# Side-chain replacements in a minibinder against a bacterial ABM domain-containing protein

The target was a bacterial ABM domain-containing protein: MEQSNDEIWVTRVVRHKARAGREDRFLEMMQEVAEVWKKHVPEISVRRFRSATAERGVFIALVTFRAENLHHFYEWSGAALEKEWGKAETEQYLDEYYGCLEESQQIAVVTETP

The starting design was an 85-residue minibinder: QDLTEAIRELVKEVREDAKTEPELTDEEIKARFKAMLELMKLADSKQKHKLRKAFRLLMDKVKPTVYKNPEVRRLAEEALEHLSI

The predicted pose of the binder on its target:
Amino acid sequence: MEQSNDEIWVTRVVRHKARAGREDRFLEMMQEVAEVWKKHVPEISVRRFRSATAERGVFIALVTFRAENLHHFYEWSGAALEKEWGKAETEQYLDEYYGCLEESQQIAVVTETP
Amino acid sequence: QDLTEAIRELVKEVREDAKTEPELTDEEIKARFKAMLELMKLADSKQKHKLRKAFRLLMDKVKPTVYKNPEVRRLAEEALEHLSI
Repeated sequence: MEQSNDEIWVTRVVRHKARAGREDRFLEMMQEVAEVWKKHVPEISVRRFRSATAERGVFIALVTFRAENLHHFYEWSGAALEKEWGKAETEQYLDEYYGCLEESQQIAVVTETP
Repeated sequence: QDLTEAIRELVKEVREDAKTEPELTDEEIKARFKAMLELMKLADSKQKHKLRKAFRLLMDKVKPTVYKNPEVRRLAEEALEHLSI
């Protein structure tokens, strides 16, 4: 995979720990967000993983987009949700989304090495 | 308890700043981002979401300052490391 200065990509590595009993709901919500982004901001690519080894409810998301969008990612990605659901409904959705989580942290922002 | 009140106070302050259009100095803007960063390190997921909303409001209102002042930009970029969706 070749990258030019015009096509530098970054990946946010995000770790979520769902609250006990909320794991299946959180997995559904991650998929719903990814589908909304695919519809309205296909420039965002998301890969989603769950822990294979031990801790139930731990998920990793790799959120990839062009480096030029890094500074406005939160505005840009949130606008997609608001396009789909409207502002009030998005706030309610995100209250539930983060209510499903015990922990949520961006643990790295990386770019591909040559 | 003290963390919950600190978050409430910061969110209230940032919301008021957003309504009155930011006439904040660069130092005041830095102080807001620094406070958000410290609270994000301690916050649980729901509290982080409240801080995320405040961060978006601040970014919307002080956007030219963020891109113009590299110290403010660095703090805003550091805050992004603690946000998630």

All structures and binding outcomes described here were estimated by computation, and none was measured experimentally.

## Binder helices 2, 3 and 5 and the C-terminal tail

The first variant changed binder Arg73 to Ser and Glu81 to His, both in helix 5. The starting design had no reliable placement on the target, so its residues had no assignable contacts. Predicted binding stayed about the same, the placement remained uncertain, and the starting design was kept.

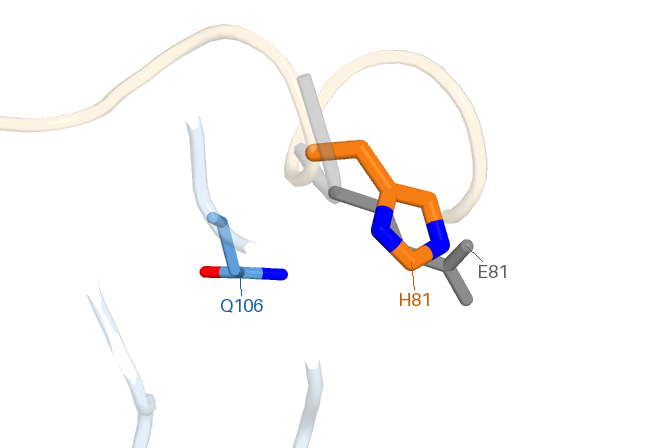
Glu81 to His near target Gln106, with the old side chain in gray, the new one in orange and the target residue in blue. Throughout, dashed lines are the polar contacts of just the one model drawn; the text goes by what most predictions agree on, which may be fewer bonds.

The second changed Met40 to Ala in helix 2 and Leu80 to Asn in helix 5. It came out behind in the prediction, still without a dependable pose. Removing two large hydrophobic side chains may have loosened the binder's packing.

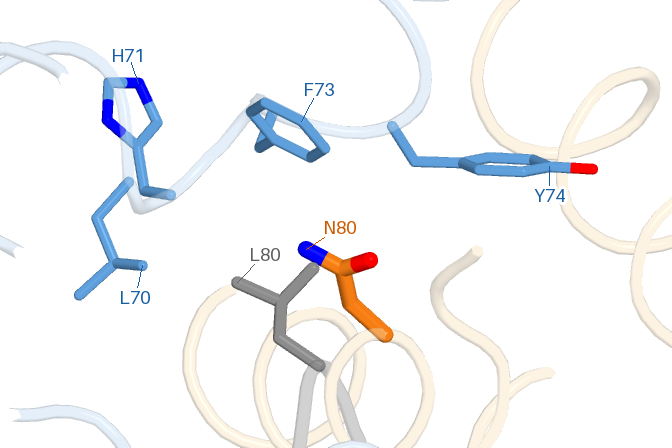
Leu80 to Asn, with target Leu70, His71, Phe73 and Tyr74.

Next, Lys53 to Asn in helix 3 was combined with Leu80 to Ala and, in the tail, Ser84 to Gly. This set was predicted to weaken binding. No trustworthy interface emerged to explain why.

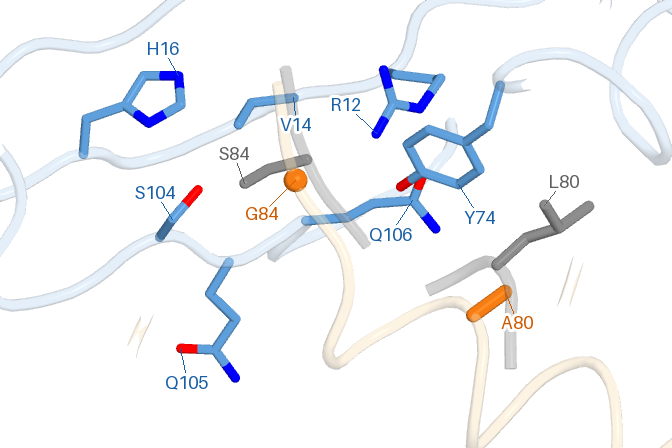
Ser84 to Gly and Leu80 to Ala, with target residues including Arg12, Tyr74 and Gln106.

Another variant joined Arg52 to Asn in helix 3 with Leu80 to Ile and the terminal Ile85 to Val. It fell behind the starting design in the prediction. With no settled pose, the cost could not be traced to either the lost charge or the altered hydrophobic shapes.

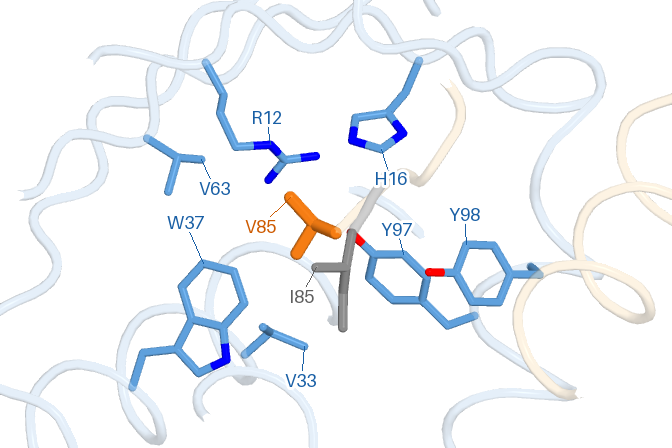
Ile85 to Val, with target residues including Val33, Trp37, Tyr97 and Tyr98.

Lys48 to Ile and His49 to Phe, neighbours in helix 3, were tried with Glu81 to Tyr. Predicted binding weakened and the placement stayed unresolved, suggesting that extra hydrophobic surface at these positions was not enough to anchor the binder.

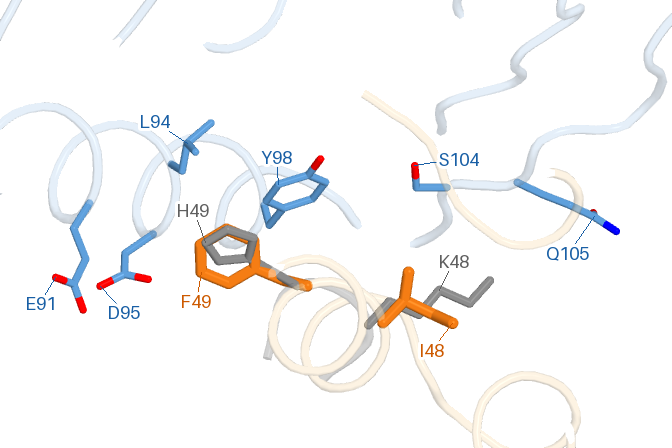
His49 to Phe and Lys48 to Ile, with target residues including Asp95, Tyr98 and Ser104.

Further along helix 3, Phe55 to Lys was paired with Asp60 to Asn. The pair came out behind in the prediction and gave no reliable contacts. Exchanging an aromatic ring for a charge may have disturbed the binder's own fold.

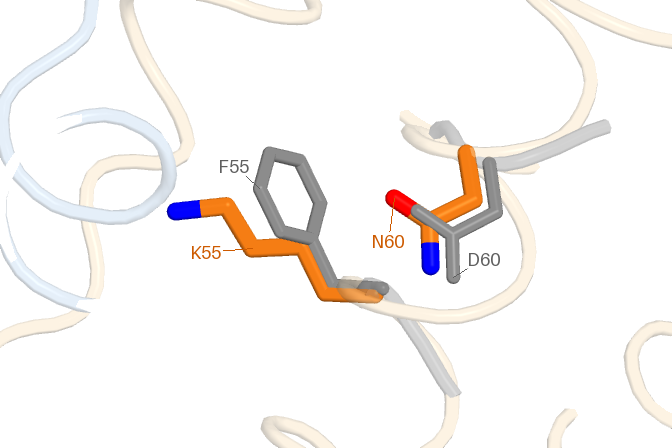
Asp60 to Asn and Phe55 to Lys, with the old binder laid onto the new pose and no target residue close enough to draw.

Ile85 to Met, alone, exchanged a branched hydrophobic side chain for a flexible one. The prediction was essentially unchanged and the pose still uncertain, so the replacement was not kept.

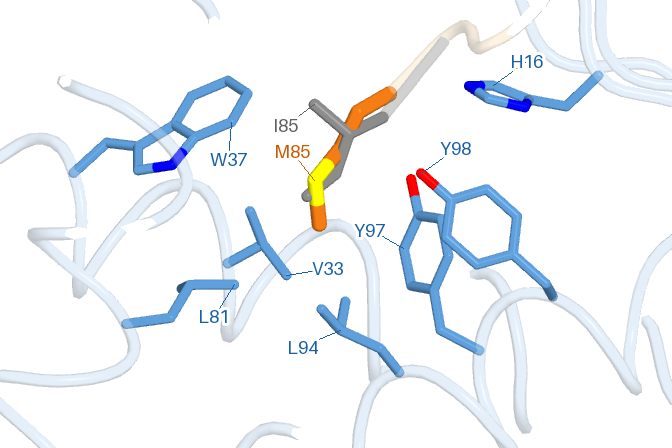
Ile85 to Met, with target residues including Val33, Trp37, Leu94 and Tyr97.

Asp60 to Glu lengthened an acidic side chain by one carbon. It came out about level in the prediction, again with no clear placement, and the starting design remained the best design so far.

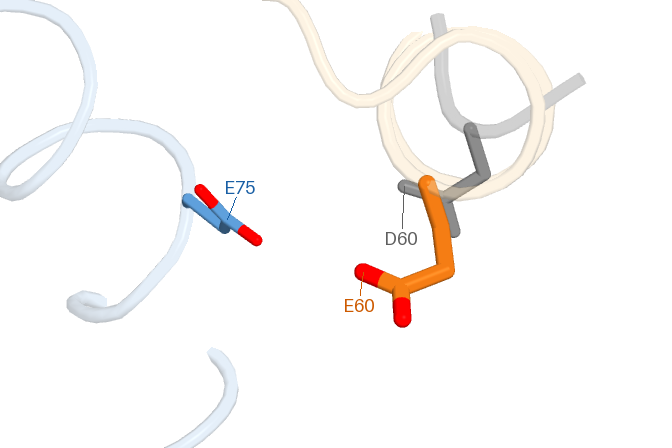
Asp60 to Glu, with target Glu75.

The following variant changed Lys41 to Gln in helix 2 and Ser45 to Ala in helix 3. It came out ahead in the prediction, and both replacements were carried forward. The binder now had a defined pose, in which Ala45 rested against target Leu101 and Glu103 and formed a backbone-to-backbone hydrogen bond with target Glu102. Binder Gln41 made no consistent contact. A small, helix-favoring alanine plausibly suited the close approach to this target loop, although the two replacements were not tested separately.

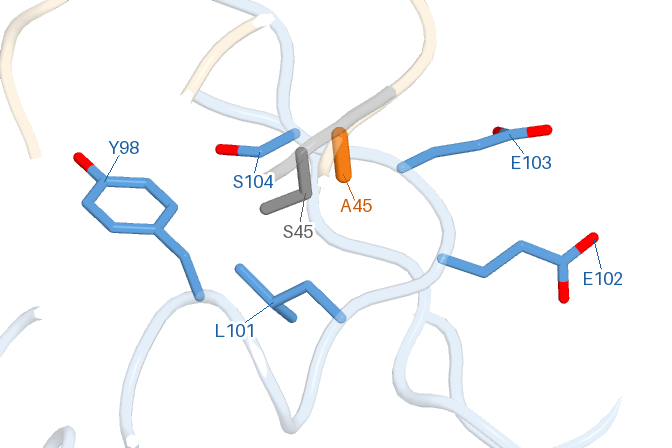
Ser45 to Ala, with target Tyr98 and Leu101 through Ser104.

## Helices 3 and 5 against target Tyr74, Asp95 and Tyr98

On this background, Ala45 to Tyr was combined with Arg56 to Pro and Leu80 to Ile. Ala45 had lain against the target loop, while binder Arg56 and Leu80 had both touched target Tyr74, the arginine also forming a salt bridge with target Glu82. Predicted binding weakened greatly, and the defined pose was lost. Tyrosine may have crowded the loop, and proline, which lacks a backbone amide hydrogen, may have disrupted helix 3.

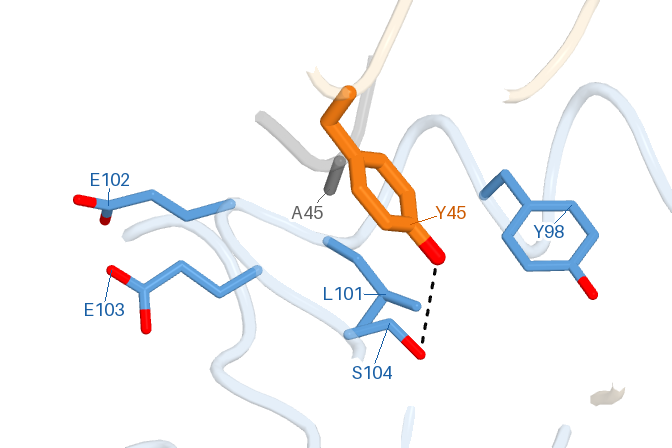
Ala45 to Tyr, with target Tyr98 and Leu101 through Ser104.

The next set was Lys53 to Tyr, Phe55 to His and Glu77 to Leu. In the binder, Lys53 had formed a salt bridge with target Asp95, Glu77 had leaned on target His71, and Phe55 had no persistent target contact. The variant came out far behind in the prediction and could not be placed reliably. Loss of the charge pair was one possible cause, and poorer internal packing at position 55 another.

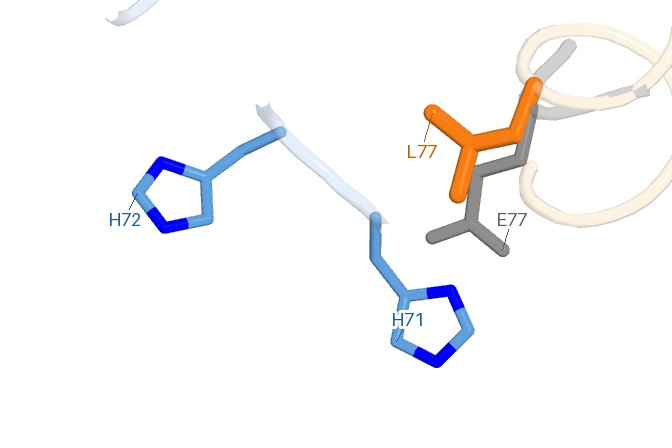
Glu77 to Leu near target His71 and His72, with the variant laid onto the earlier design's pose.

Arg52 to Phe, Phe55 to Tyr and Leu83 to Phe were then made together. Binder Arg52 had lain against target Tyr74 and Tyr98, and the backbone of binder Leu83 had hydrogen-bonded to the latter. The set was predicted to weaken binding and left the pose uncertain. Rigid rings may have fitted poorly beside the two target tyrosines.

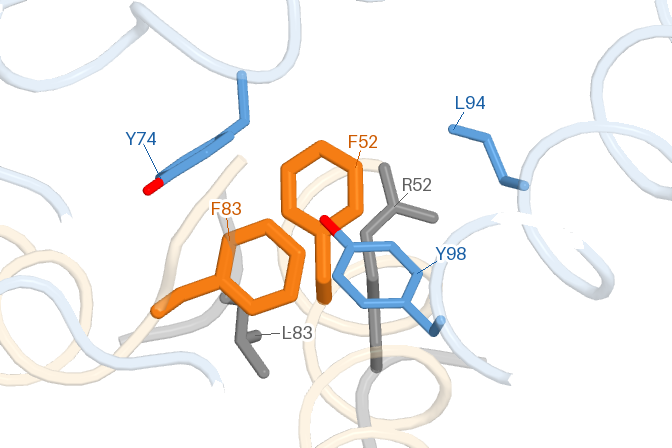
Leu83 to Phe and Arg52 to Phe, with target Tyr74, Leu94 and Tyr98.

A further variant changed His49 to Asn, Arg56 to Lys and Glu81 to Gln. His49 had touched target Leu94, Asp95 and Tyr98, with a hydrogen bond to the aspartate. Arg56 had engaged target Tyr74 and Glu82, and the Glu81 backbone had bonded to target Gln106. The variant came out far ahead in the prediction and became the best design so far.

Asn49 kept the bond to target Asp95 and the contact with target Tyr98, Lys56 formed salt bridges with target Glu82 and Glu91, and Gln81 only grazed target Arg12, Leu70 and Gln106. The unchanged binder Arg52 left target Tyr74 to pair with target Glu91 and lie against target Leu94. Better charge pairing with this acidic surface probably contributed, though no single replacement could be credited.

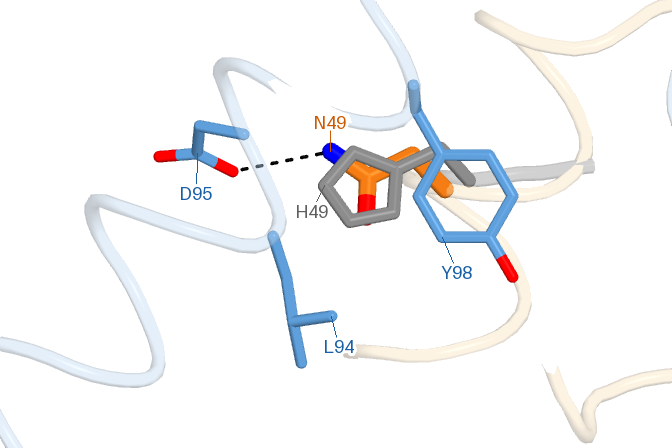
His49 to Asn, with target Leu94, Asp95 and Tyr98.

## Helix 3 between target Ser104 and Glu91

Lys48 to Ser shortened a binder side chain that had hydrogen-bonded to the backbone of target Ser104. This single replacement was predicted to weaken binding sharply. Ser48 made no lasting contact, and binder Arg52 settled back against target Tyr74 and Tyr98. At the binder's C-terminal end, Leu83 switched its backbone bond from target Tyr98 to target Arg12, Ser84 lost its bond to that arginine, and Ile85 left target Val33. The lysine's reach therefore seemed to help position the whole binder.

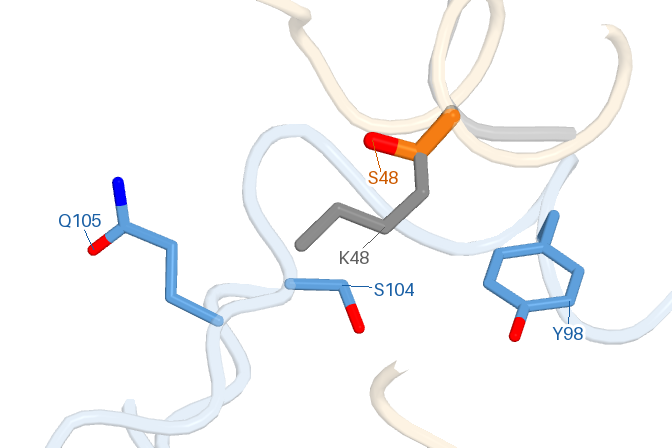
Lys48 to Ser, with target Tyr98, Ser104 and Gln105.

Ala43 to Tyr, in the loop before helix 3, was combined with Arg52 to Asn and Ser84 to Tyr. Ala43 had no regular partner, Arg52 had engaged target Glu91 and Leu94, and Ser84 had touched target Phe73 while its backbone bonded to target Arg12. The prediction placed this variant far behind.

Tyr43 met target Glu103, Ser104 and Gln105, Asn52 hydrogen-bonded to target Tyr98, and Tyr84 kept its backbone bond while touching target Tyr74. However, binder positions 52 and 56 lost their salt bridges to target Glu91, which paired with binder Lys53 instead, and binder Lys48 lost its bond to target Ser104. These losses apparently outweighed the new contacts.

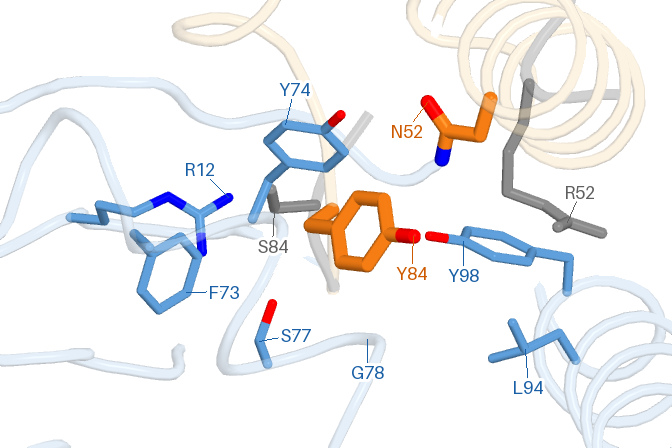
Ser84 to Tyr and Arg52 to Asn, with target residues including Arg12, Phe73, Tyr74 and Tyr98.

Arg52 to Val and Gln81 to His changed the same partner of target Glu91, along with a residue that only brushed the target. Predicted binding fell steeply, and no dependable pose remained. Valine, being short, uncharged and less suited to helices, probably could not stand in for arginine, although the histidine may also have contributed.

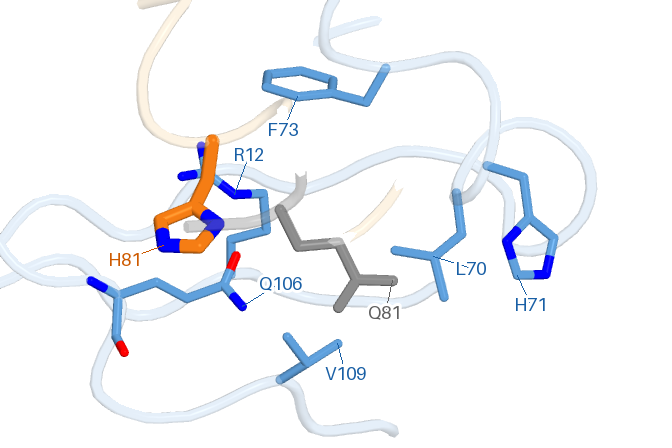
Gln81 to His near target residues including Arg12, Leu70 and Gln106, with the variant laid onto the earlier design's pose.

## The tail and the adjoining helices

Ile85 to Leu altered the binder's last residue, which had nestled among target Val33, Trp37, Leu94, Tyr97 and Tyr98. Predicted binding was about the same, and isoleucine was retained. Leucine touched the same residues and added a backbone bond to target Arg12, while binder Ala43 gained one to target Gln105. This hydrophobic patch appeared to accept either isomer.

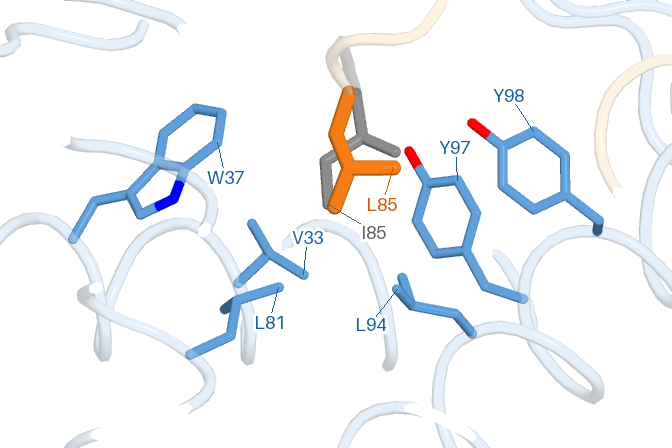
Ile85 to Leu, with target Val33, Trp37, Leu81, Leu94, Tyr97 and Tyr98.

Asn49 to Ser, Arg52 to Gln and Leu83 to Ile came next. Asn49 had contacted target Asp95 and Tyr98, Arg52 target Glu91 and Leu94, and Leu83 target Tyr74 and Tyr98. The variant came out far behind in the prediction, with no reliable placement. Serine may have been too short for its hydrogen bond, glutamine could not supply a salt bridge, and isoleucine's branching may have altered the packing.

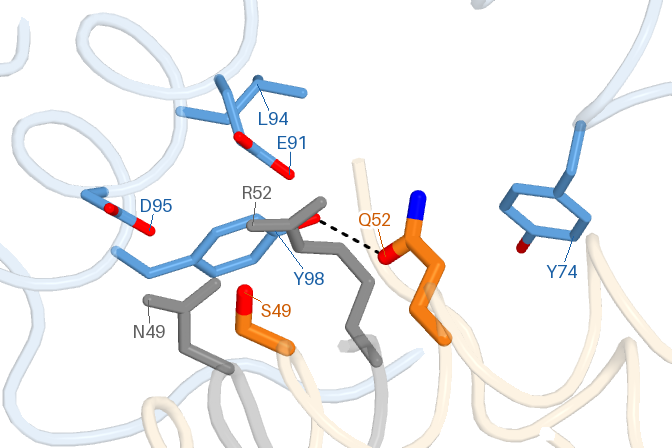
Arg52 to Gln and Asn49 to Ser, with target Tyr74, Glu91, Leu94, Asp95 and Tyr98.

Ala76 to Lys changed a helix 5 position that had no consistent contact with the target. It was predicted to strengthen binding and was kept. Lys76 only brushed target Glu75. Elsewhere, binder Lys48 and the backbone of binder Ala43 gained hydrogen bonds to target Gln105, while binder Ile85 lost contact with target Tyr98. Attraction to the glutamate may have helped, but so light a contact did not fully explain the gain.

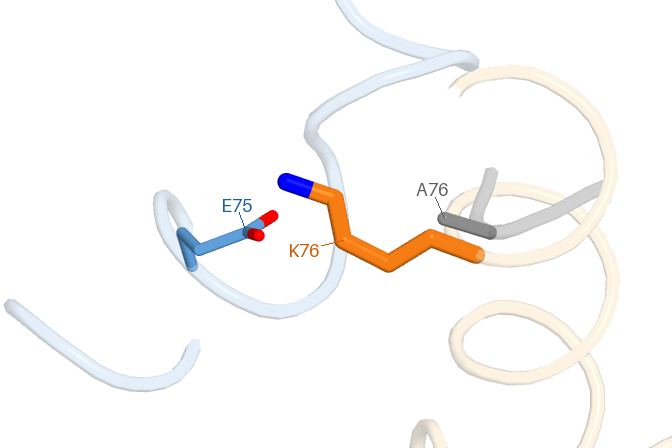
Ala76 to Lys, with target Glu75.

## The interface as a whole

The best design overall carried Lys41 to Gln, Ser45 to Ala, His49 to Asn, Arg56 to Lys, Ala76 to Lys and Glu81 to Gln. It came out far ahead of the starting design in the prediction, with a confidently modelled interface.

Its sequence was: QDLTEAIRELVKEVREDAKTEPELTDEEIKARFKAMLELMQLADAKQKNKLRKAFKLLMDKVKPTVYKNPEVRRLKEEALQHLSI

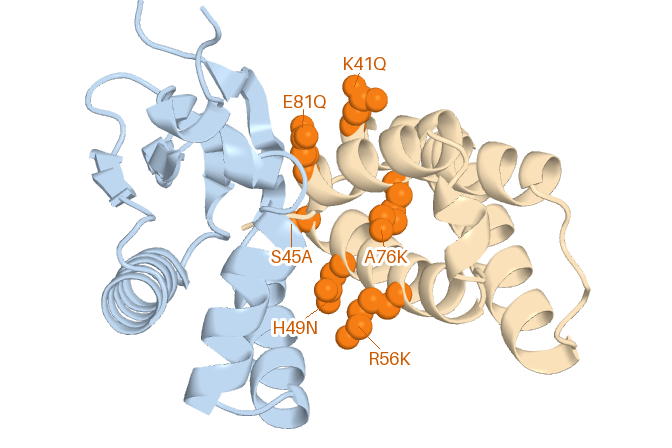
The final complex, with the target in pale blue, the binder in pale orange and the side chains that differ from the start as orange spheres.

The predictions favored long, positively charged binder side chains facing the target's acidic residues: Arg52, Lys53 and Lys56 opposite target Glu91 and Asp95, and Lys76 near target Glu75. Binder Lys48, reaching target Ser104 and Gln105, had the clearest individual evidence of being needed. The favored designs also had a small residue at binder position 45, against target residues 101 to 103, and an amide at position 49, bonded to target Asp95.

Hydrophobic packing came from binder Leu80 and Leu83 on target Tyr74, and from isoleucine or leucine at position 85 beside target Val33 and Trp37, with the tail's backbone bonded to target Arg12. The predictions disfavored cutting binder Lys48 back to serine. They also disfavored variants that removed the charge at binder position 52 or 53, put aromatic bulk at 45 or 83, or introduced proline into helix 3, although those replacements were tested only in combinations.